Client: What surface of the target does this antibody Fv cover?

Consultant: A patch of short helices and their connecting loops on a Rha family transcriptional regulator. The structures we discuss are computed, and every shift in binding is likewise a prediction, not a measurement.

Client: The target sequence is: MKNPFEKLVEHFGSQNATAAALGVKQGTVSGWVRGVHGMAAEVAMRAEIVTNGEIKARDLRPSIPGHAA

The starting design, numbered sequentially along each chain, is: VH: EVQLVESGGGLVQPGGSLRLSCAASGFTFSLFPMHWVRQAPGKGLEWLGEIAALESSTDYADSVKGRFTISADTSKNTAYLQMNSLRAEDTAVYYCARFDVSSRRNYRVYWGQGTLVTVSS VL: DIQMTQSPSSLSASVGDRVTITCRASQDIRNELAWYQQKPGKAPKLLIYSASRLQSGVPSRFSGSGSGTDFTLTISSLQPEDFATYYCQQFYTESWTFGQGTKVEIK

Backbone model:
Amino acid sequence: MKNPFEKLVEHFGSQNATAAALGVKQGTVSGWVRGVHGMAAEVAMRAEIVTNGEIKARDLRPSIPGHAA
Amino acid sequence: EVQLVESGGGLVQPGGSLRLSCAASGFTFSLFPMHWVRQAPGKGLEWLGEIAALESSTDYADSVKGRFTISADTSKNTAYLQMNSLRAEDTAVYYCARFDVSSRRNYRVYWGQGTLVTVSS
Amino acid sequence: DIQMTQSPSSLSASVGDRVTITCRASQDIRNELAWYQQKPGKAPKLLIYSASRLQSGVPSRFSGSGSGTDFTLTISSLQPEDFATYYCQQFYTESWTFGQGTKVEIK
Repeated sequence: MKNPFEKLVEHFGSQNATAAALGVKQGTVSGWVRGVHGMAAEVAMRAEIVTNGEIKARDLRPSIPGHAA
Repeated sequence: EVQLVESGGGLVQPGGSLRLSCAASGFTFSLFPMHWVRQAPGKGLEWLGEIAALESSTDYADSVKGRFTISADTSKNTAYLQMNSLRAEDTAVYYCARFDVSSRRNYRVYWGQGTLVTVSS
Repeated sequence: DIQMTQSPSSLSASVGDRVTITCRASQDIRNELAWYQQKPGKAPKLLIYSASRLQSGVPSRFSGSGSGTDFTLTISSLQPEDFATYYCQQFYTESWTFGQGTKVEIK
């Protein structure tokens, strides 16, 4: 099963492009992809905004209130 | 228009200190990481470090770790490179660079003009 | 750190020639590689990102290929304005590294 962070990286084309789009370090993105730590809620909301809704904040951080599927 | 302007370069003696500035204009500063890259005369490019202001975090190249510090003042749209214990081999043109990624098709790299630092007796 | 080794260090070629520059990473960097062009007195210009993606505004005679550890920049038909130094750069790890550069001189 492809995790949602891998989908996020594919959206921008690389970990570094993802980091630039979200204003985080590339090492932070690597940690998300490897599952070593989670994404902060505000970063997840920013990811939904910058992807124009293609990647949902709730998929990146399930504790965020969101739409029913 | 987007613009990056480095400043603070000049002549300094070995062992001295210097602070470079990278002033950004034409966009909101705090949303993008900033990088410092240098190039010694006649030599290649060397990445020095990165700051992600939103995370309040930095990364450094091994060659400058412990001597150089990157910081930012988001209220002034400015990143800084504090250089201490300068050596002759730190003589270079110093660039700041910023990536702007609003979508996959709007990937851009902005570079400043560079500022020269000369470390010499 | 990941070391990036370019080959050759310099070359001379004629207008119209096919030019190939290689870059080898000391470990697997997936496709996280960029190519830059730099002319004297100017900041670097991005040509290729993610190993093979041509940047907007860059002529189609430039192309990139490879993945893992071995990467290639190709100029299919060299033009007079392509006189420059070319650098590869990895951005797979948090410590970016550049190749040492390849100087392309027009005969």

What do light N31H and light E32Y do?

Consultant: The starting design has no reliable pose, so these CDR-L1 residues have no assignable contacts. The pair gives a predicted loss, with no structure firm enough to explain it.

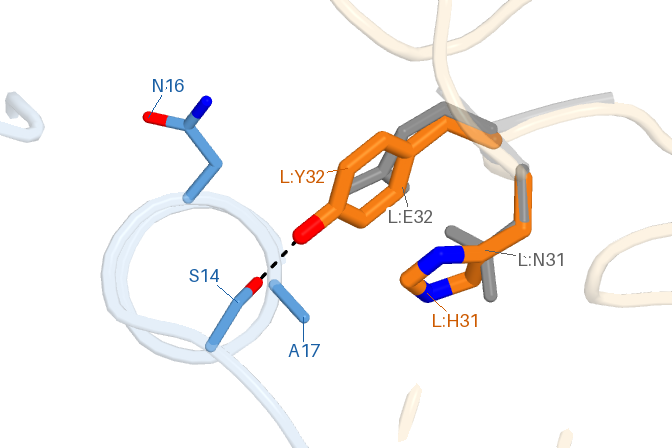
Light N31H and E32Y near target S14, N16 and A17, with the old binder laid onto the new pose, old side chains gray, new ones orange and target residues blue. These views use one predicted model apiece and draw its polar contacts as dashes; the text follows the consensus of the predictions, so the two can differ.

Client: And heavy E55D with heavy Y107F?

Consultant: One shortens an acid in CDR-H2 and the other removes a hydroxyl in CDR-H3, both with unknown partners. They are expected to reduce affinity. The pose remains uncertain, and the starting design stays.

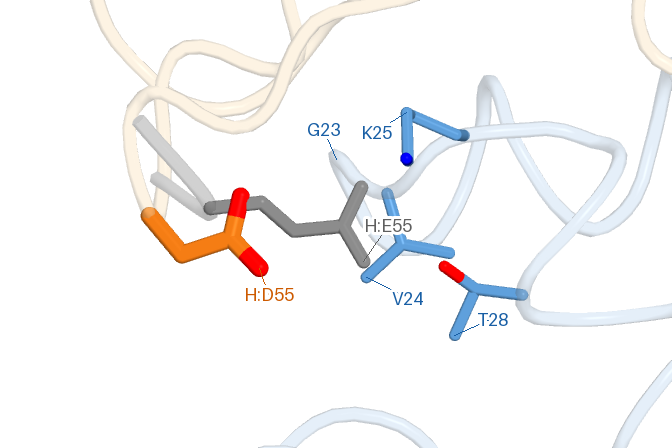
Heavy E55D beside target G23, V24, K25 and T28.

Client: What about heavy P33L with light E32G?

Consultant: Again the old contacts, in CDR-H1 and CDR-L1, are unknown. This is a large predicted gain and becomes the current lead. A defined pose appears, with heavy L33 against target A20, G23 and V24, while light G32 makes no lasting contact. Leucine plausibly suits those small, nonpolar residues, though removing the glutamate may also help.

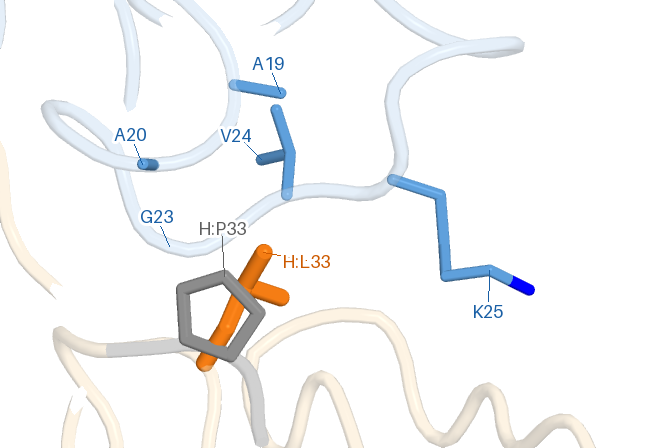
Heavy P33L beside target A19, A20, G23, V24 and K25.

Client: How do heavy V101Y and light T93F fare on that background?

Consultant: Heavy V101 in CDR-H3 rests on target A17 and A20, and light T93 in CDR-L3 grazes target Q26. The modelled interaction gets much weaker, and the pose is no longer dependable. Either aromatic ring may be too bulky for its site.

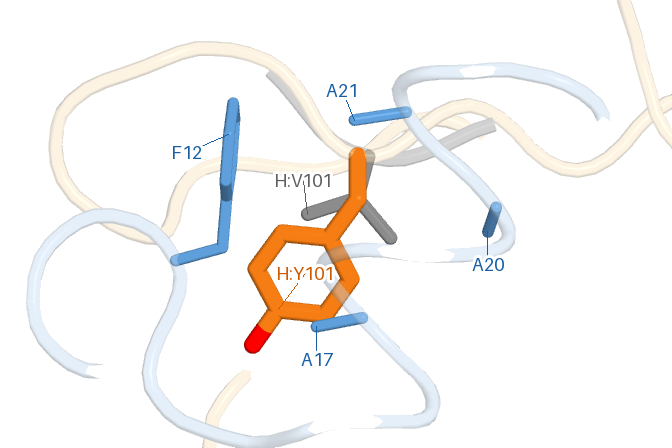
Heavy V101Y near target F12, A17, A20 and A21.

Client: What happens with heavy F99K and light F91R?

Consultant: Heavy F99 in CDR-H3 lies against target A20, and light F91 in CDR-L3 hydrogen-bonds through its backbone to target N16. The pair is expected to enhance affinity, and both carry forward. Heavy K99 keeps the A20 contact and bonds to N16, which light R91 only brushes. Elsewhere, heavy D59 gains a salt bridge to target K25, while heavy R105 lets go of target E10, H11 and F12. The benefit may come from this wider rearrangement.

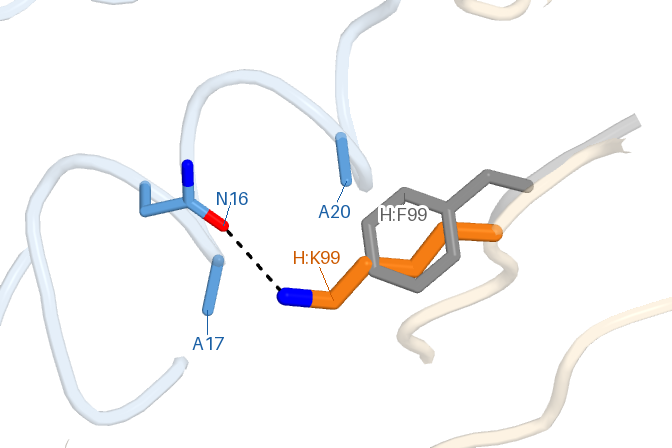
Heavy F99K beside target N16, A17 and A20.

Client: And heavy L33R with light E94D?

Consultant: Heavy L33 covers target A19, G23 and V24. Light E94 in CDR-L3 contacts target K25 and hydrogen-bonds to Q26. The predicted loss is large, leaving no trustworthy pose. Arginine may put charge on a nonpolar patch, and aspartate may lack glutamate's reach.

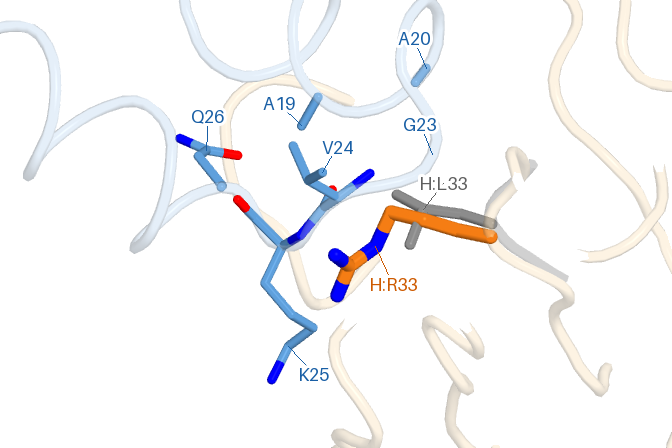
Heavy L33R, laid onto the earlier design's pose, near target A19, A20, G23 and V24.

Client: What about heavy F32H and heavy D59N?

Consultant: Heavy F32 in CDR-H1 skims target A20, G23 and R46, while heavy D59 in CDR-H2 holds that salt bridge. Expected affinity falls sharply, and the binder cannot be placed reliably. Neutralizing a partner of target K25 is a plausible cause, but the histidine could contribute.

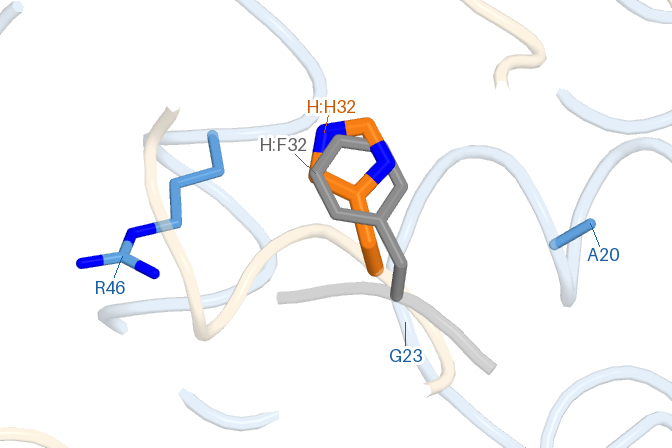
Heavy F32H near target A20, G23 and R46.

Client: Suppose we take heavy S57K with heavy Y107R?

Consultant: Heavy S57 in CDR-H2 hydrogen-bonds to target K25. Heavy Y107 bonds to the backbone of target F12 and rests on A17. Modelled binding becomes far weaker, with no settled pose. The new lysine could repel K25, and arginine may not replace the ring's packing.

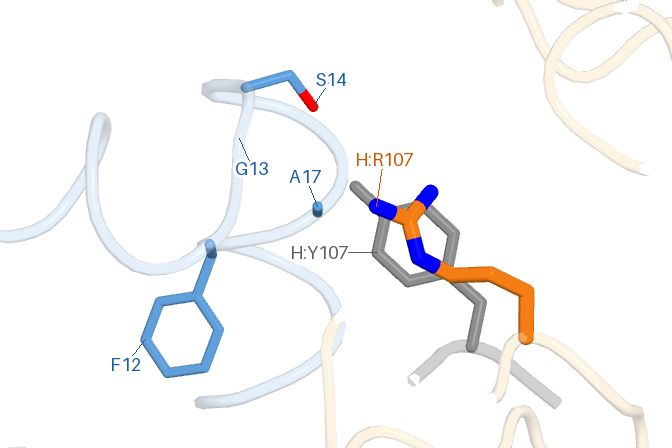
Heavy Y107R beside target F12, G13, S14 and A17.

Client: And the same heavy Y107R with heavy S57A?

Consultant: The same contacts are at stake. It is another large predicted loss without a clear pose. Lysine repulsion cannot explain both designs, so suspicion falls on the shared arginine, although both also remove the serine hydroxyl.

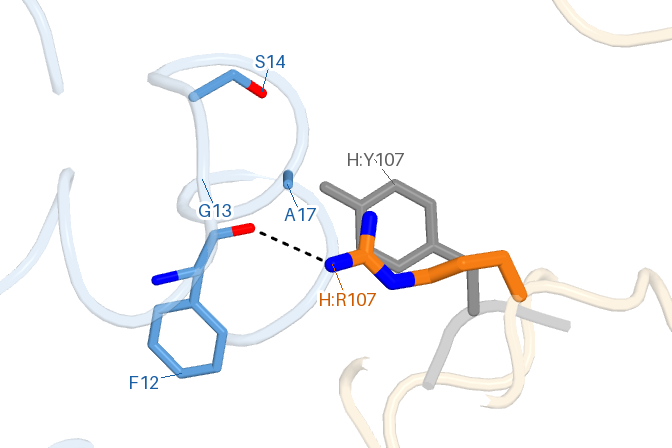
Heavy Y107R in this design, near target F12, G13, S14 and A17.

Client: What do heavy K99L and heavy S102T do?

Consultant: Heavy K99 engages target N16 and A20, and heavy S102, also in CDR-H3, lightly touches target H11, F12 and V50. The modelled interaction gets stronger, making this the current lead. Heavy L99 keeps only the A20 contact, and the backbone of heavy T102 bonds to H11. The lysine's bond to N16 thus seems dispensable. Leucine may suit the alanine surface, and threonine may steady the loop, but neither effect is isolated.

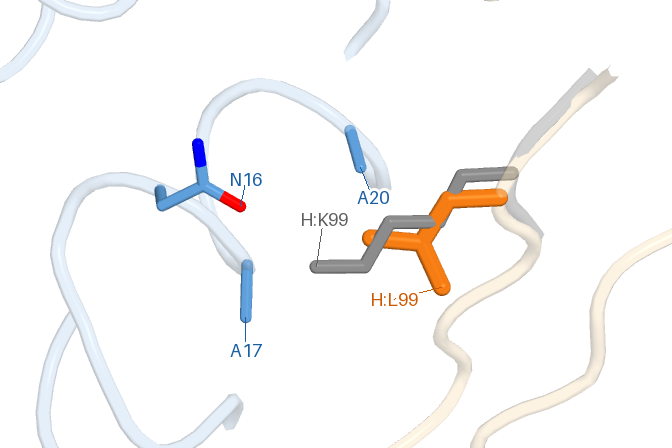
Heavy K99L beside target N16, A17 and A20.

Client: How about heavy V101L with light E94H?

Consultant: Heavy V101 now sits among target F12, A17 and A21, and light E94 forms a salt bridge with target K25. These mutations are expected to reduce affinity greatly, and no firm pose emerges. Leucine may overfill the site, while histidine gives up the negative charge.

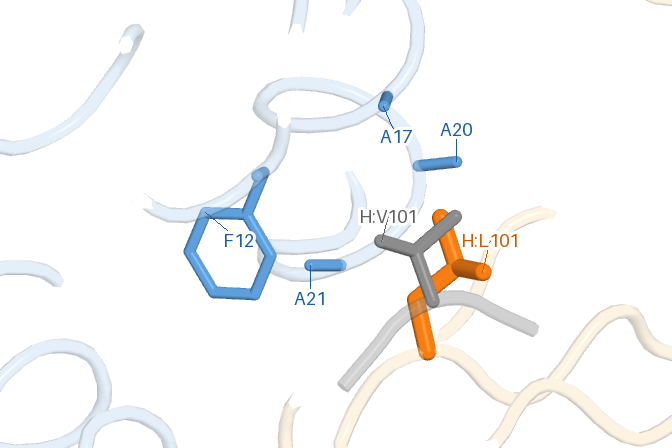
Heavy V101L near target F12, A17, A20 and A21.

Client: And heavy L99T with light E94P?

Consultant: Heavy L99 meets target A20, and light E94 has a backbone bond to target Q26 besides its salt bridge. A large loss is predicted. Threonine still reaches A20, and proline lies against target N16 and Q26. Proline lacks both the charge and a backbone NH, which may explain why the bridge and bond vanish.

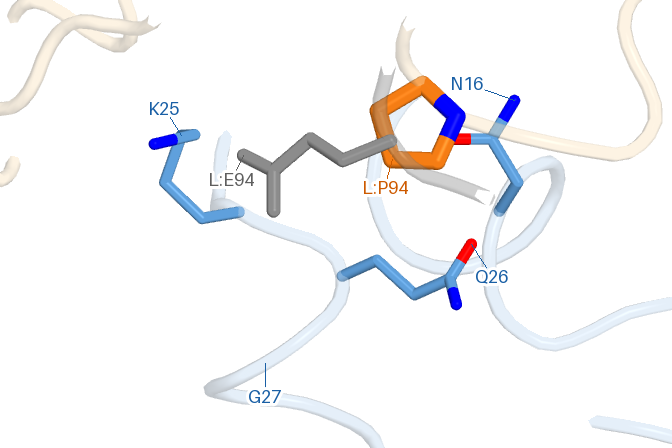
Light E94P beside target N16, K25, Q26 and G27.

Client: What comes of heavy L33W and heavy L54I?

Consultant: Heavy L33 spans target A19, A20, G23 and V24, while heavy L54 in CDR-H2 makes only glancing contacts nearby. Predicted binding weakens greatly. Tryptophan trades A19 for target K25, isoleucine meets G23, and heavy S57 loses its bond to K25. The large ring may displace neighboring loops.

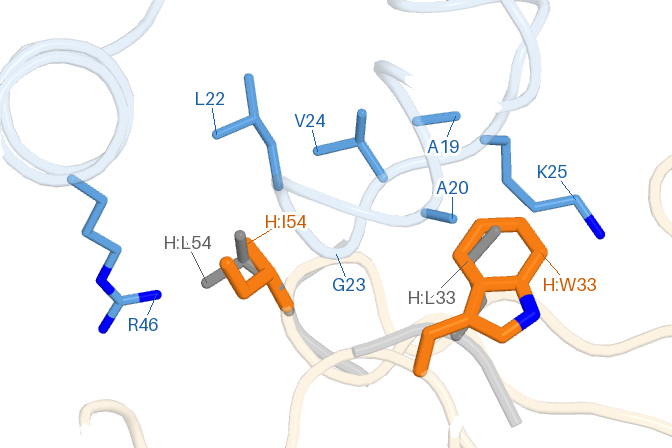
Heavy L33W and L54I near target A19, A20, G23, V24 and K25.

Client: What about heavy R104Q with light R91K?

Consultant: Heavy R104 in CDR-H3 bonds to the backbones of target E10 and H11 and leans on F12. Light R91 grazes target N16. The result is a large predicted loss. Lysine grazes N16 too, and glutamine keeps the E10 bond, but the H11 bond goes, as does heavy Y107's hold on target F12 and A17. That suggests a shifted CDR-H3.

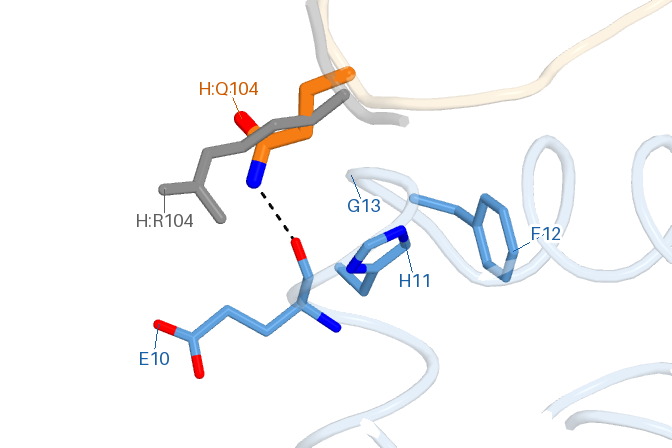
Heavy R104Q beside target E10, H11, F12 and G13.

Client: And two glycines, heavy S57G and heavy S103G?

Consultant: Heavy S57 bonds to target K25, whereas heavy S103 just brushes target H11 and F12. The modelled interaction gets much weaker. Both glycines make only faint contact, and heavy T102 loses its bond to H11. The missing K25 bond and floppier loops could both matter.

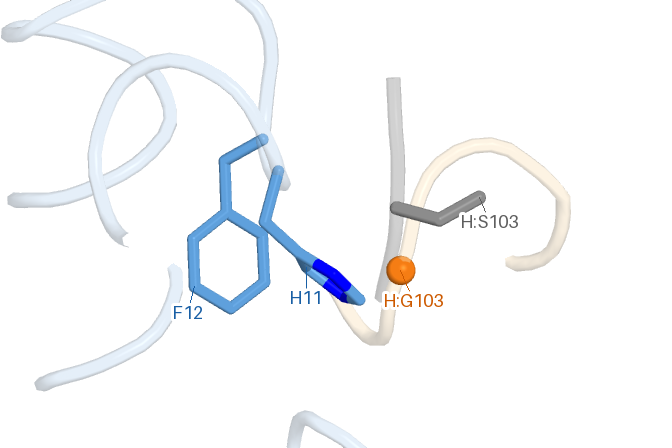
Heavy S103G near target H11 and F12.

Client: How do heavy E55W and heavy T58M fare?

Consultant: Heavy E55 lies on target V24 and hydrogen-bonds to T28 and the K25 backbone. Heavy T58 bonds to K25 through its own backbone. Affinity is expected to drop. Methionine preserves that backbone bond, while tryptophan contacts target V24 and V43 without the glutamate's hydrogen bonds, probably the main cost.

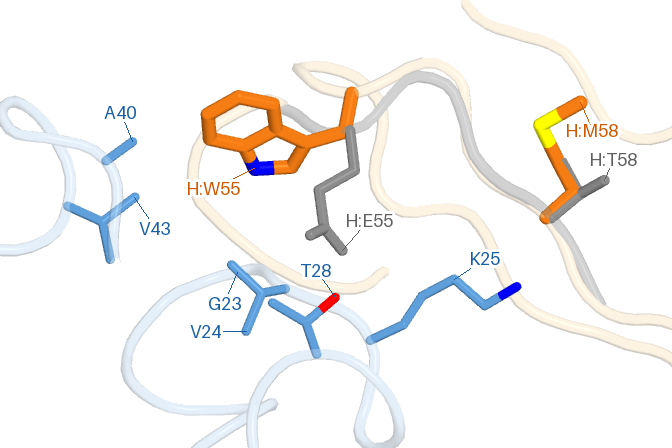
Heavy E55W and T58M near target V24, K25, T28 and V43.

Client: What about heavy S57R with light Y92F?

Consultant: Heavy S57 has its bond to target K25, and the backbone of light Y92 in CDR-L3 bonds to target Q26. Predicted binding is essentially unchanged, so the current lead stays. Phenylalanine retains the backbone bond. Arginine lies along K25 and bonds to target T28, while heavy E50 gains a salt bridge to K25, perhaps compensating for the serine.

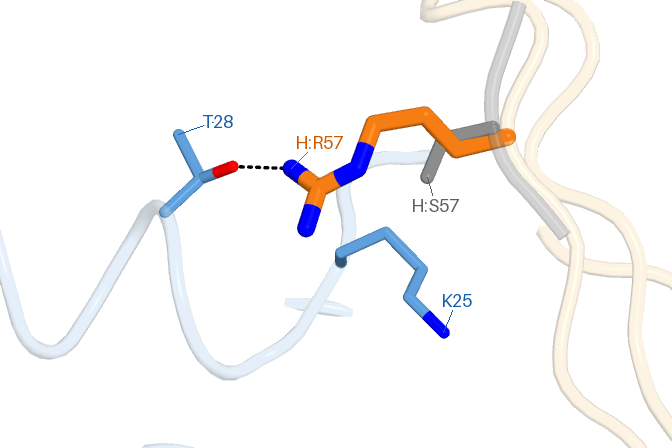
Heavy S57R beside target K25 and T28.

Client: Which design is best overall?

Consultant: The one carrying heavy P33L, F99L and S102T with light E32G and F91R. It shows a large predicted gain over the start and a confidently modelled interface. Its sequence is: VH: EVQLVESGGGLVQPGGSLRLSCAASGFTFSLFLMHWVRQAPGKGLEWLGEIAALESSTDYADSVKGRFTISADTSKNTAYLQMNSLRAEDTAVYYCARLDVTSRRNYRVYWGQGTLVTVSS VL: DIQMTQSPSSLSASVGDRVTITCRASQDIRNGLAWYQQKPGKAPKLLIYSASRLQSGVPSRFSGSGSGTDFTLTISSLQPEDFATYYCQQRYTESWTFGQGTKVEIK

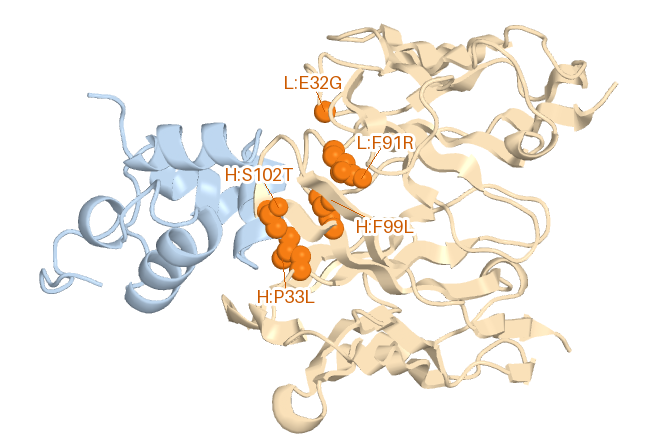
The final complex, with the target pale blue, the binder pale orange and side chains that differ from the start as orange spheres.

Client: So what does this target want from a binder?

Consultant: The predictions favor moderate aliphatic side chains over its alanine-rich surface: leucine at heavy 33 and 99, and valine at heavy 101. Around target K25 they favor acids and hydrogen-bond partners, namely heavy E55, S57 and D59 and light E94, though arginine can be tolerated at heavy 57. Heavy T102, R104 and Y107 secure the target backbone from E10 to F12.

Because the mutations come in pairs, each preference is an inference. The predictions argue against extra bulk at heavy 33 or 101, arginine at heavy 107, glycines at heavy 57 and 103 together, and removing the acids around target K25.